How can a small protein hold on to a surface where exposed hydrophobic side chains lie among charged groups and open stretches of backbone? It has to cover the greasy parts while offering partners to the polar groups it takes away from water. That is the problem posed by this site, made of strands, loops and helical segments, on a bacterial tRNA-specific adenosine deaminase.

Target sequence: MTSRRQPRFMDRALEQARAAAAAGEVPVGAVVVEAATGRILAEARNRTEELNDPSAHAELLAIRAAAALMESPRLPDCDLYVTLEPCPMCAGAIAFARLRRVYYGAGDPKGGAVDHGVRLFDQPTCHHRPEVYGGIGETESAVLLRDFFQARR

Starting minibinder, 68 residues: QSYLDNISDEGISEPIDDYTEHGAFSPRSLRRTLAAARRRTTDPELLRRISRLQVILERDIAAEEAAQ

Computed backbone of the complex, before any changes:
Amino acid sequence: MTSRRQPRFMDRALEQARAAAAAGEVPVGAVVVEAATGRILAEARNRTEELNDPSAHAELLAIRAAAALMESPRLPDCDLYVTLEPCPMCAGAIAFARLRRVYYGAGDPKGGAVDHGVRLFDQPTCHHRPEVYGGIGETESAVLLRDFFQARR
Amino acid sequence: QSYLDNISDEGISEPIDDYTEHGAFSPRSLRRTLAAARRRTTDPELLRRISRLQVILERDIAAEEAAQ
């Protein structure tokens, strides 16, 4: 008798992060999921080098694609899975998209904006707060990031 | 008010399951979230899961500090 685990949504984000590393991009991946159905609305990876676009972070690209699919700028019944703690820009996008939940992998003491830095969701001018949970798939994410940056020294 | 005050029983179950299955790279990252969840939940089964995991978490943190 074998219990075959269903892939976590974070596993899909990690697949995107691995694809980013293979493409020479910072290895961050993200997935947007419709909560009631479990439907994956979008998957994305970091593409800043590929697109010459400093805003082309995995989270932002996934949110934009999900919003386009849903024909709405607001995603209140959707969850985001991302392999790295969101930066200030992406935390802002999360708030404007009115996402229900954010699950993130590795913390980012230098660039993160949720549990580090500006802690955007605690600020008085941030009018939407998702539920937030970190540390999911943290080891896998941290290893990818470490290996990527060490290889490119 | 902390963003950690905005959590739910359903939301916290996934990190609990992940830590139970895989352990943590950094056990301190989950400590604050579990404390917040404990304060909010009234589900006795979830309270037991959180309490058990908190014991394990604190043991892992203490072991990490001793190894420094």

All structures and outcomes here are computed with a structural model, so they are plausible predictions that no measurement has confirmed. Each trial alters the current lead, the best design so far, and is compared with it.

## Trial 1: H22W

His22, in the binder's first helix, rests against target Arg8. What does a larger aromatic ring do here?

Prediction: Binding is expected to weaken greatly. The variant has no reliable placement on the target, perhaps because tryptophan is too bulky for this spot.

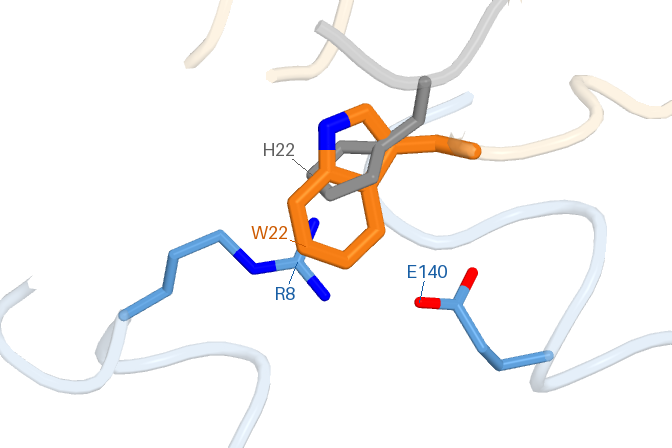
H22W laid onto the lead's pose near target Arg8 and Glu140, with the old side chain gray, the new one orange and target residues blue. Dashes in these pictures mark polar contacts in a single prediction; the text follows the consensus of the predictions, so the two can differ.

## Trial 2: P15D

Binder Pro15, also in the first helix, nestles against target Tyr103, Tyr133 and Ile136. How does aspartate fare there?

Prediction: Predicted affinity falls sharply, and no dependable complex emerges. Burying a charge against these largely hydrophobic side chains is probably costly.

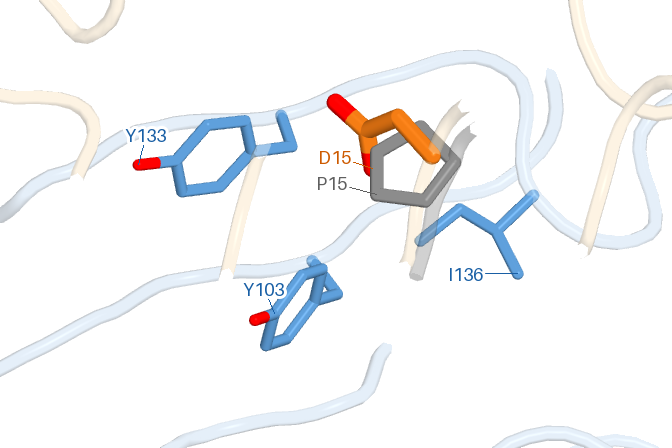
P15D laid onto the lead's pose, with target Tyr103, Tyr133 and Ile136.

## Trial 3: Y3I

Tyr3, in the binder's opening loop, lies against target Val114, Asp122 and Val132. Its side chain hydrogen-bonds to target Asp115 and its backbone to Asp122. What happens with isoleucine?

Prediction: The variant underperforms badly in silico, and its position is uncertain. Isoleucine is hydrophobic but lacks tyrosine's reach and hydroxyl, which may both matter.

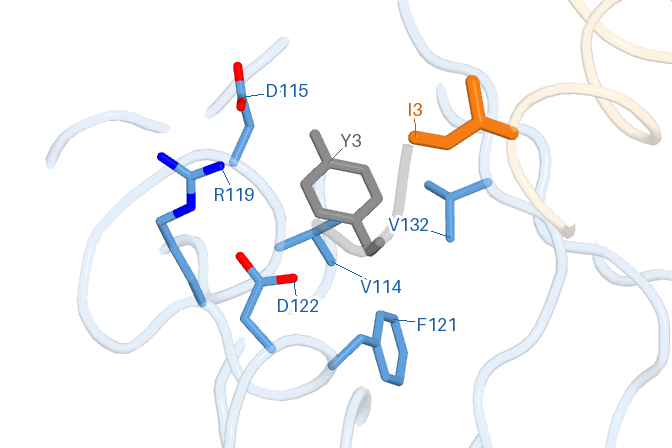
Y3I laid onto the lead's pose, with target Val114, Asp115, Asp122 and Val132.

## Trial 4: E21L

Glu21, in the binder's first helix, forms a salt bridge with target Arg5. What follows if leucine replaces it?

Prediction: Predicted binding is greatly reduced, with no settled arrangement of the chains. This position may prefer a polar side chain, though that need not be because of the salt bridge.

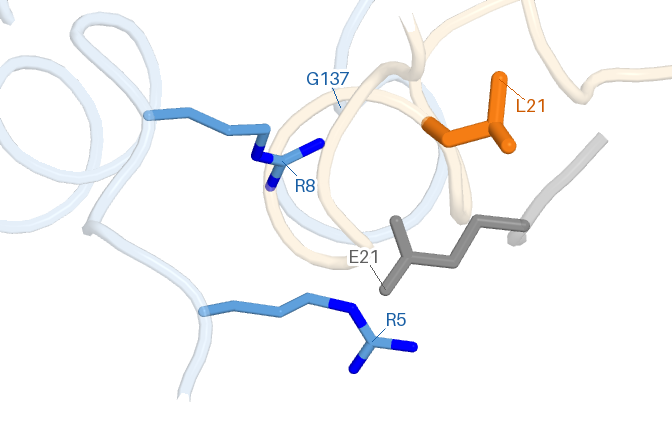
E21L laid onto the lead's pose, with target Arg5, Arg8 and Gly137.

## Trial 5: H22D and G23K

Binder His22 touches target Arg8, while its loop neighbor Gly23 has no consistent partner. How does a pair of opposite charges serve here?

Prediction: The pair is predicted to weaken binding severely, and the binder cannot be placed reliably. Losing either histidine's ring or glycine's flexibility could be responsible.

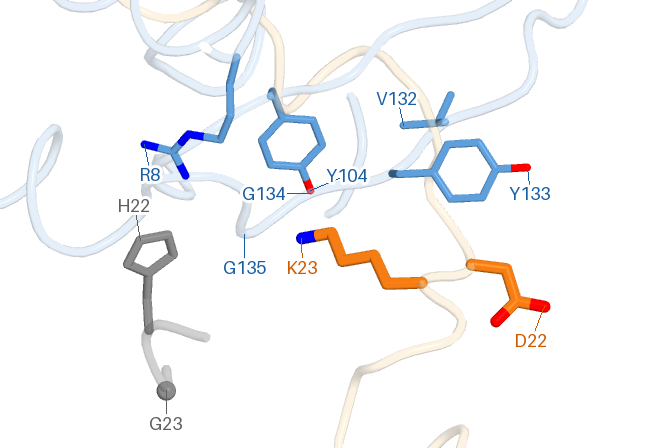
H22D and G23K laid onto the lead's pose, with target Arg8, Tyr104 and Val132 through Gly135.

## Trial 6: S29P

Ser29, in the binder's second helix, only grazes target Gly135 and Glu138. What does a rigid proline change?

Prediction: Predicted binding is essentially unchanged, so the starting design remains the current lead. Pro29 meets target Gly134 while binder Tyr3 loses its packing against target Asp122, possibly an even trade.

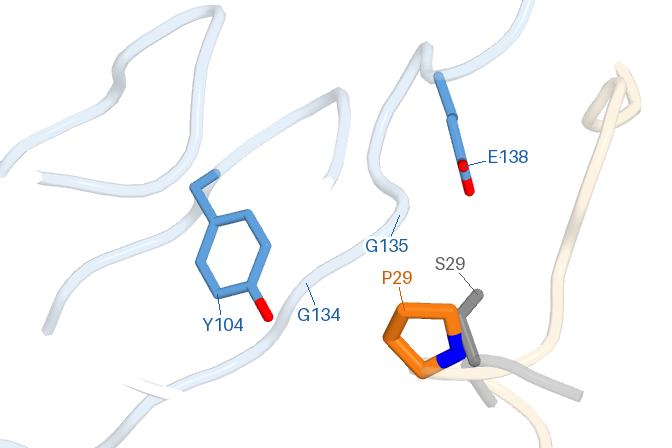
S29P with target Gly134, Gly135 and Glu138.

## Trial 7: S26A

Ser26, in the loop between the binder's helices, brushes target Glu138. What comes of removing its hydroxyl?

Prediction: Predicted affinity rises, and S26A is carried forward. Ala26 has no lasting target contact, but binder Ser29 now sits against target Gly134. The benefit may be indirect, arising from the loop's shape.

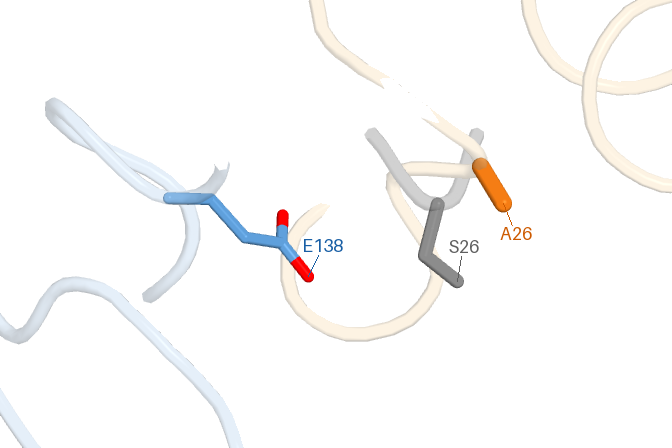
S26A with target Glu138.

## Trial 8: S2K and Y3W

Binder Ser2 skims target Asp122 and Arg129, while binder Tyr3 still covers target Val114 and Val132 and hydrogen-bonds to Asp115. How do lysine and tryptophan compare?

Prediction: Together they underperform the current lead in silico. Lys2 stays peripheral. Trp3 fits against the same patch and bonds to the backbone of target Val114, but the hydrogen bond to Asp115 is gone. That loss may matter, although neither substitution is tested alone.

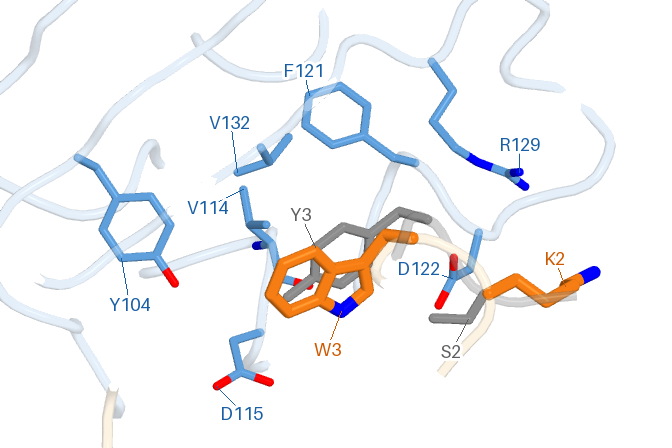
Y3W and S2K with target Val114, Asp115, Asp122, Arg129 and Val132.

## Trial 9: E21L

In the current lead, which carries S26A, binder Glu21 makes only glancing contact with target Gln6. What does leucine do in this setting?

Prediction: Predicted affinity again falls steeply, leaving no trustworthy pose. There is no Arg5 salt bridge to lose this time, so the contacts do not explain the result.

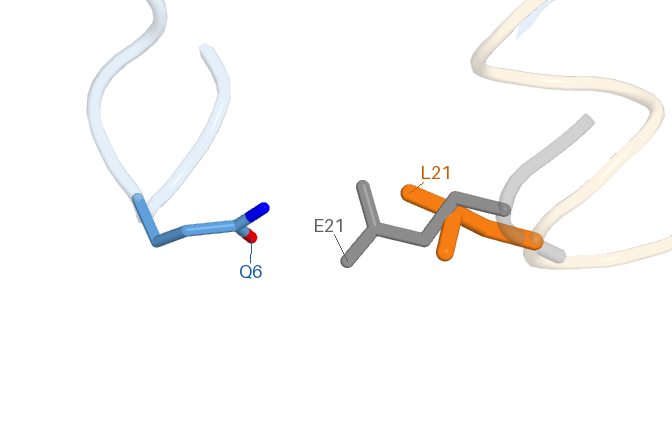
E21L laid onto the lead's pose, with target Gln6.

## Trial 10: P15T

Binder Pro15 still meets target Tyr103, Tyr133 and Ile136. How does uncharged threonine suit this patch?

Prediction: Binding is predicted to weaken greatly, and the modelled complex is unreliable. Threonine's branched, polar side chain may fit poorly in this close hydrophobic contact.

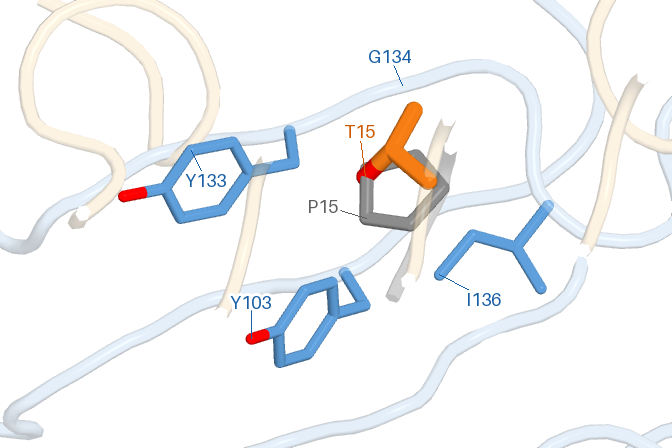
P15T laid onto the lead's pose, with target Tyr103, Tyr133 and Ile136.

## Trial 11: Y3M and D18H

Binder Tyr3 hydrogen-bonds to target Asp115. Asp18, in the binder's first helix, forms a salt bridge with target Arg8, touches Ile136 and bonds to the Gly137 backbone. What if both change?

Prediction: Predicted binding is reduced. Met3 keeps the hydrophobic contacts without the Asp115 hydrogen bond, and His18 keeps Ile136 and Gly137 without the salt bridge. Elsewhere, binder Glu21 pairs with target Arg8, and binder Glu14 leaves target Tyr81. Either substitution could account for the decline.

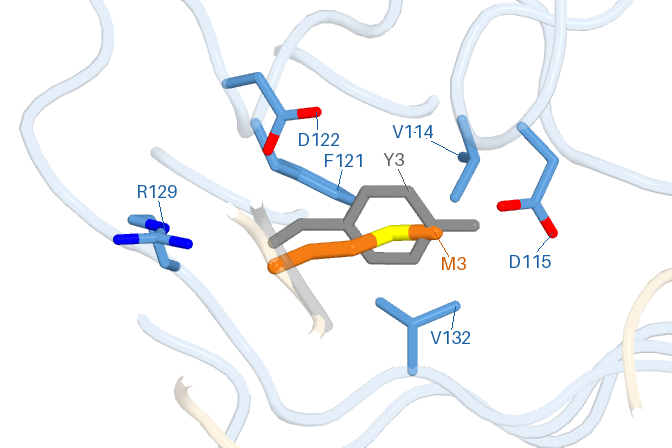
Y3M with target Val114, Asp115, Asp122 and Val132.

## Trial 12: D18A

Binder Asp18 engages target Arg8, Ile136 and Gly137. What is the effect of trimming it to alanine?

Prediction: The variant underperforms in silico. Ala18 scarcely reaches Ile136, and binder Ser29 parts from target Gly134. The missing salt bridge and hydrogen bond are the likely cause.

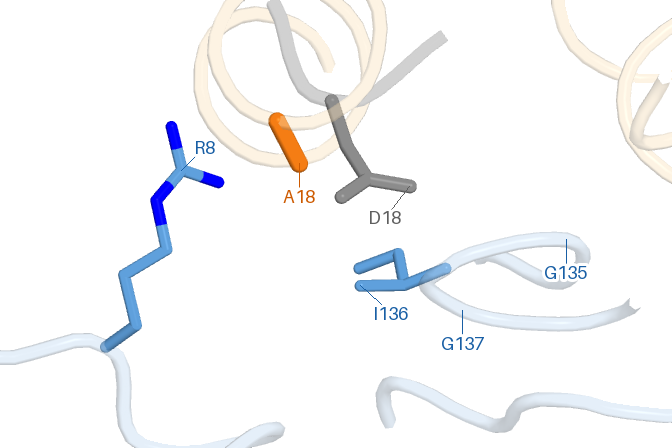
D18A with target Arg8, Ile136 and Gly137.

## Trial 13: F25Y

Phe25, in the loop between the binder's helices, leans on target Thr139. What does adding a hydroxyl do?

Prediction: Predicted binding is improved, and F25Y joins S26A in the current lead. Tyr25 keeps the Thr139 contact, and binder Pro27 gains one with target Gly135. The hydroxyl shows no hydrogen bond to the target, so the loop may simply sit better.

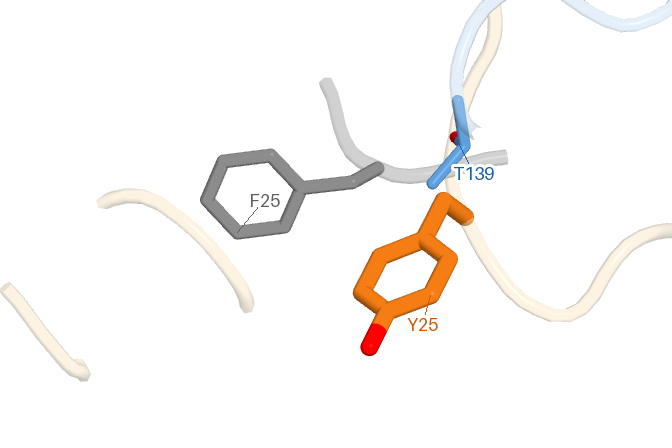
F25Y with target Thr139.

## Trial 14: D18A

With Tyr25 in the binder, its Asp18 retains the same contacts with target Arg8, Ile136 and Gly137. How does alanine fare now?

Prediction: Predicted affinity falls, this time by a large margin. Ala18 only brushes Arg8 and Ile136. Binder His22 gains a hydrogen bond to Arg8, but binder Ser29 loses its bonds to target Glu138, suggesting that Asp18 helps steady the neighboring interface too.

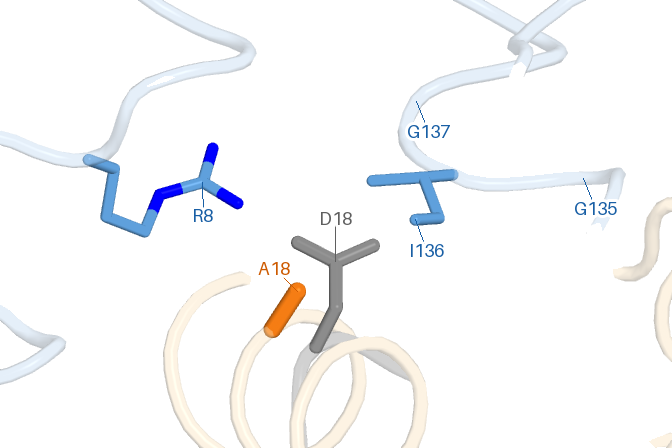
D18A in the Tyr25 design, with target Arg8, Ile136 and Gly137.

## Trial 15: I7H and P15A

Ile7, in the binder's opening loop, rests on target Tyr133, which binder Pro15 touches along with target Tyr103 and Ile136. What do histidine and alanine do together?

Prediction: Predicted binding is greatly reduced. Both new residues touch Tyr133, but Ala15 misses Tyr103 and Ile136. The binder shifts, and its Gly11 and Glu14 lose hydrogen bonds to target Tyr103 and Tyr81, respectively. These losses probably outweigh gains such as a bond from the binder's Ser8 backbone to target Glu131.

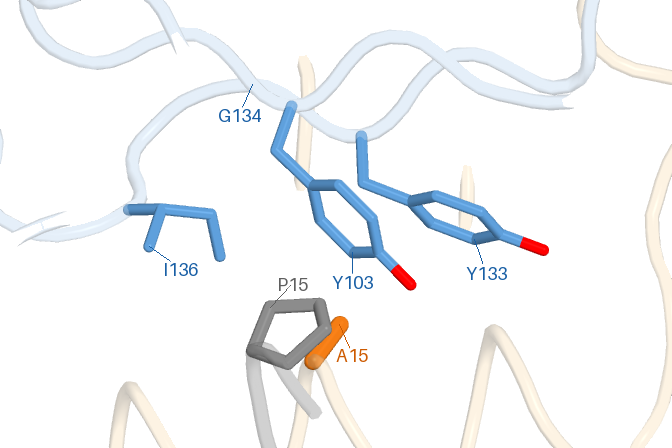
P15A with target Tyr103, Tyr133 and Ile136.

## Trial 16: P15M

Binder Pro15 presents a compact ring to target Tyr103, Tyr133 and Ile136. How does a longer, flexible hydrophobic side chain compare?

Prediction: Methionine underperforms heavily in silico, with no convincing docked arrangement. Hydrophobicity alone seems insufficient, and space here is probably limited.

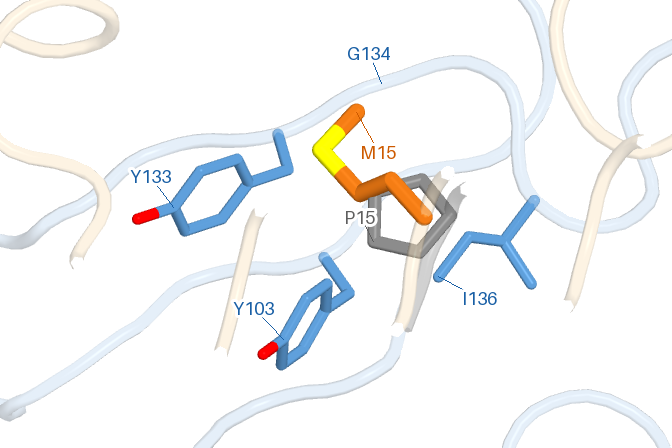
P15M laid onto the lead's pose, with target Tyr103, Tyr133 and Ile136.

## Trial 17: I7R

Binder Ile7 makes a nonpolar contact with target Tyr133. What happens when it becomes a long, positively charged arginine?

Prediction: The substitution is predicted to weaken binding drastically, and the binder's location becomes uncertain. Arginine may not fit while the rest of the interface stays as it is.

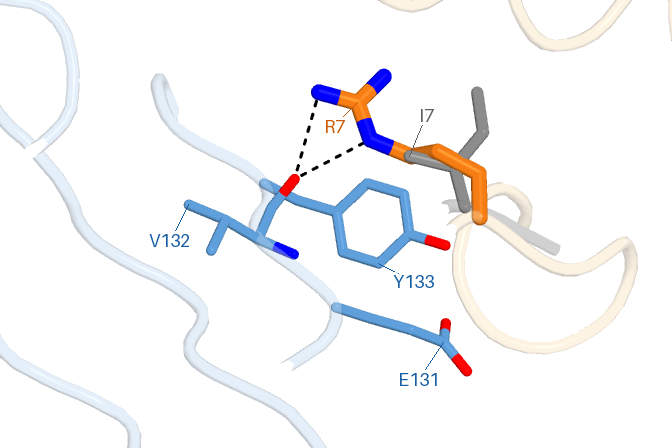
I7R with target Glu131, Val132 and Tyr133.

## Trial 18: I7R and P15A

Binder Ile7 and Pro15 share target Tyr133, and Pro15 also reaches target Tyr103 and Ile136. What results from combining arginine and alanine?

Prediction: The pair outperforms the current lead in silico, and both substitutions are kept. The binder shifts, both residues touch Tyr133, and Arg7 hydrogen-bonds to the backbone of target Val132. The binder's Ser8 backbone switches from target Tyr133 to Glu131. Binder Glu14 gains a salt bridge with target Arg101, while binder Glu10 loses one with target Arg100.

Arg7 fares poorly alongside Pro15, as does Ala15 alongside His7, so the benefit appears to depend on the pairing. The small alanine may allow a pose in which arginine can reach the target's backbone.

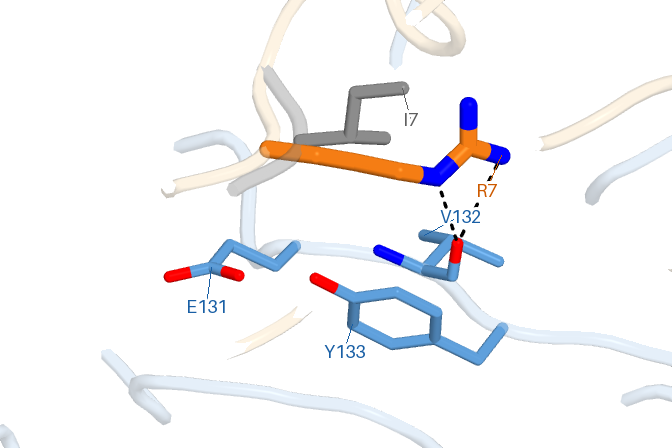
I7R in the double variant, with target Glu131, Val132 and Tyr133.

## The resulting design

The best design overall comes from trial 18 and carries I7R, P15A, F25Y and S26A. Its predicted binding is greatly improved over the start, and its interface is modelled with confidence.

Final sequence: QSYLDNRSDEGISEAIDDYTEHGAYAPRSLRRTLAAARRRTTDPELLRRISRLQVILERDIAAEEAAQ

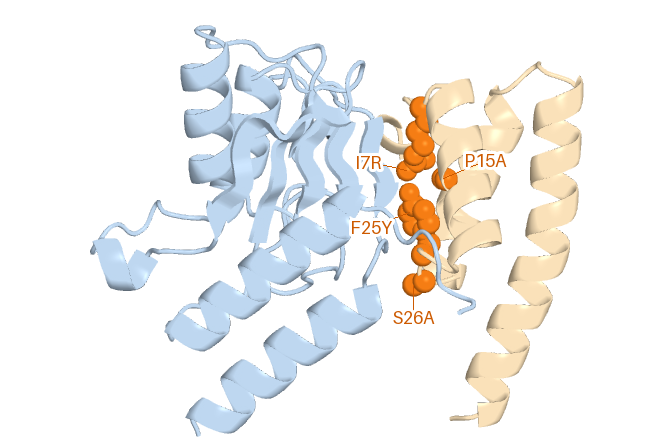
The whole final complex, with the target pale blue, the binder pale orange and side chains that differ from the start as orange spheres.

## What this target wants from a binder

The predictions favor a binder that surrounds target Tyr133, here with Arg7, Ala15, Tyr25 and Thr33, and hydrogen-bonds to the exposed backbone nearby. Binder Asn6 and Arg7 make such bonds with their side chains, while the backbones of binder Ala24 and Ala26 pair with target Gly137 and Gly135. Salt bridges complete the interface, joining binder Glu14 to target Arg101 and binder Arg32 to target Asp115.

At binder position 3, the predictions favor tyrosine, which both covers the target's valines and hydrogen-bonds to its Asp115. The loop between the helices does best with tyrosine at 25 and alanine at 26. Position 15 calls for a compact nonpolar residue chosen together with position 7: proline with isoleucine or, better, alanine with arginine. Binder Asp18, Glu21 and His22 are worth retaining, although they are tested only before the final shift, after which Asp18 and His22 lie against target Pro7.

The predictions argue against charged, polar or long side chains at binder position 15, removing the carboxylate at 18, leucine at 21, tryptophan at 22, and arginine at 7 while proline remains at 15.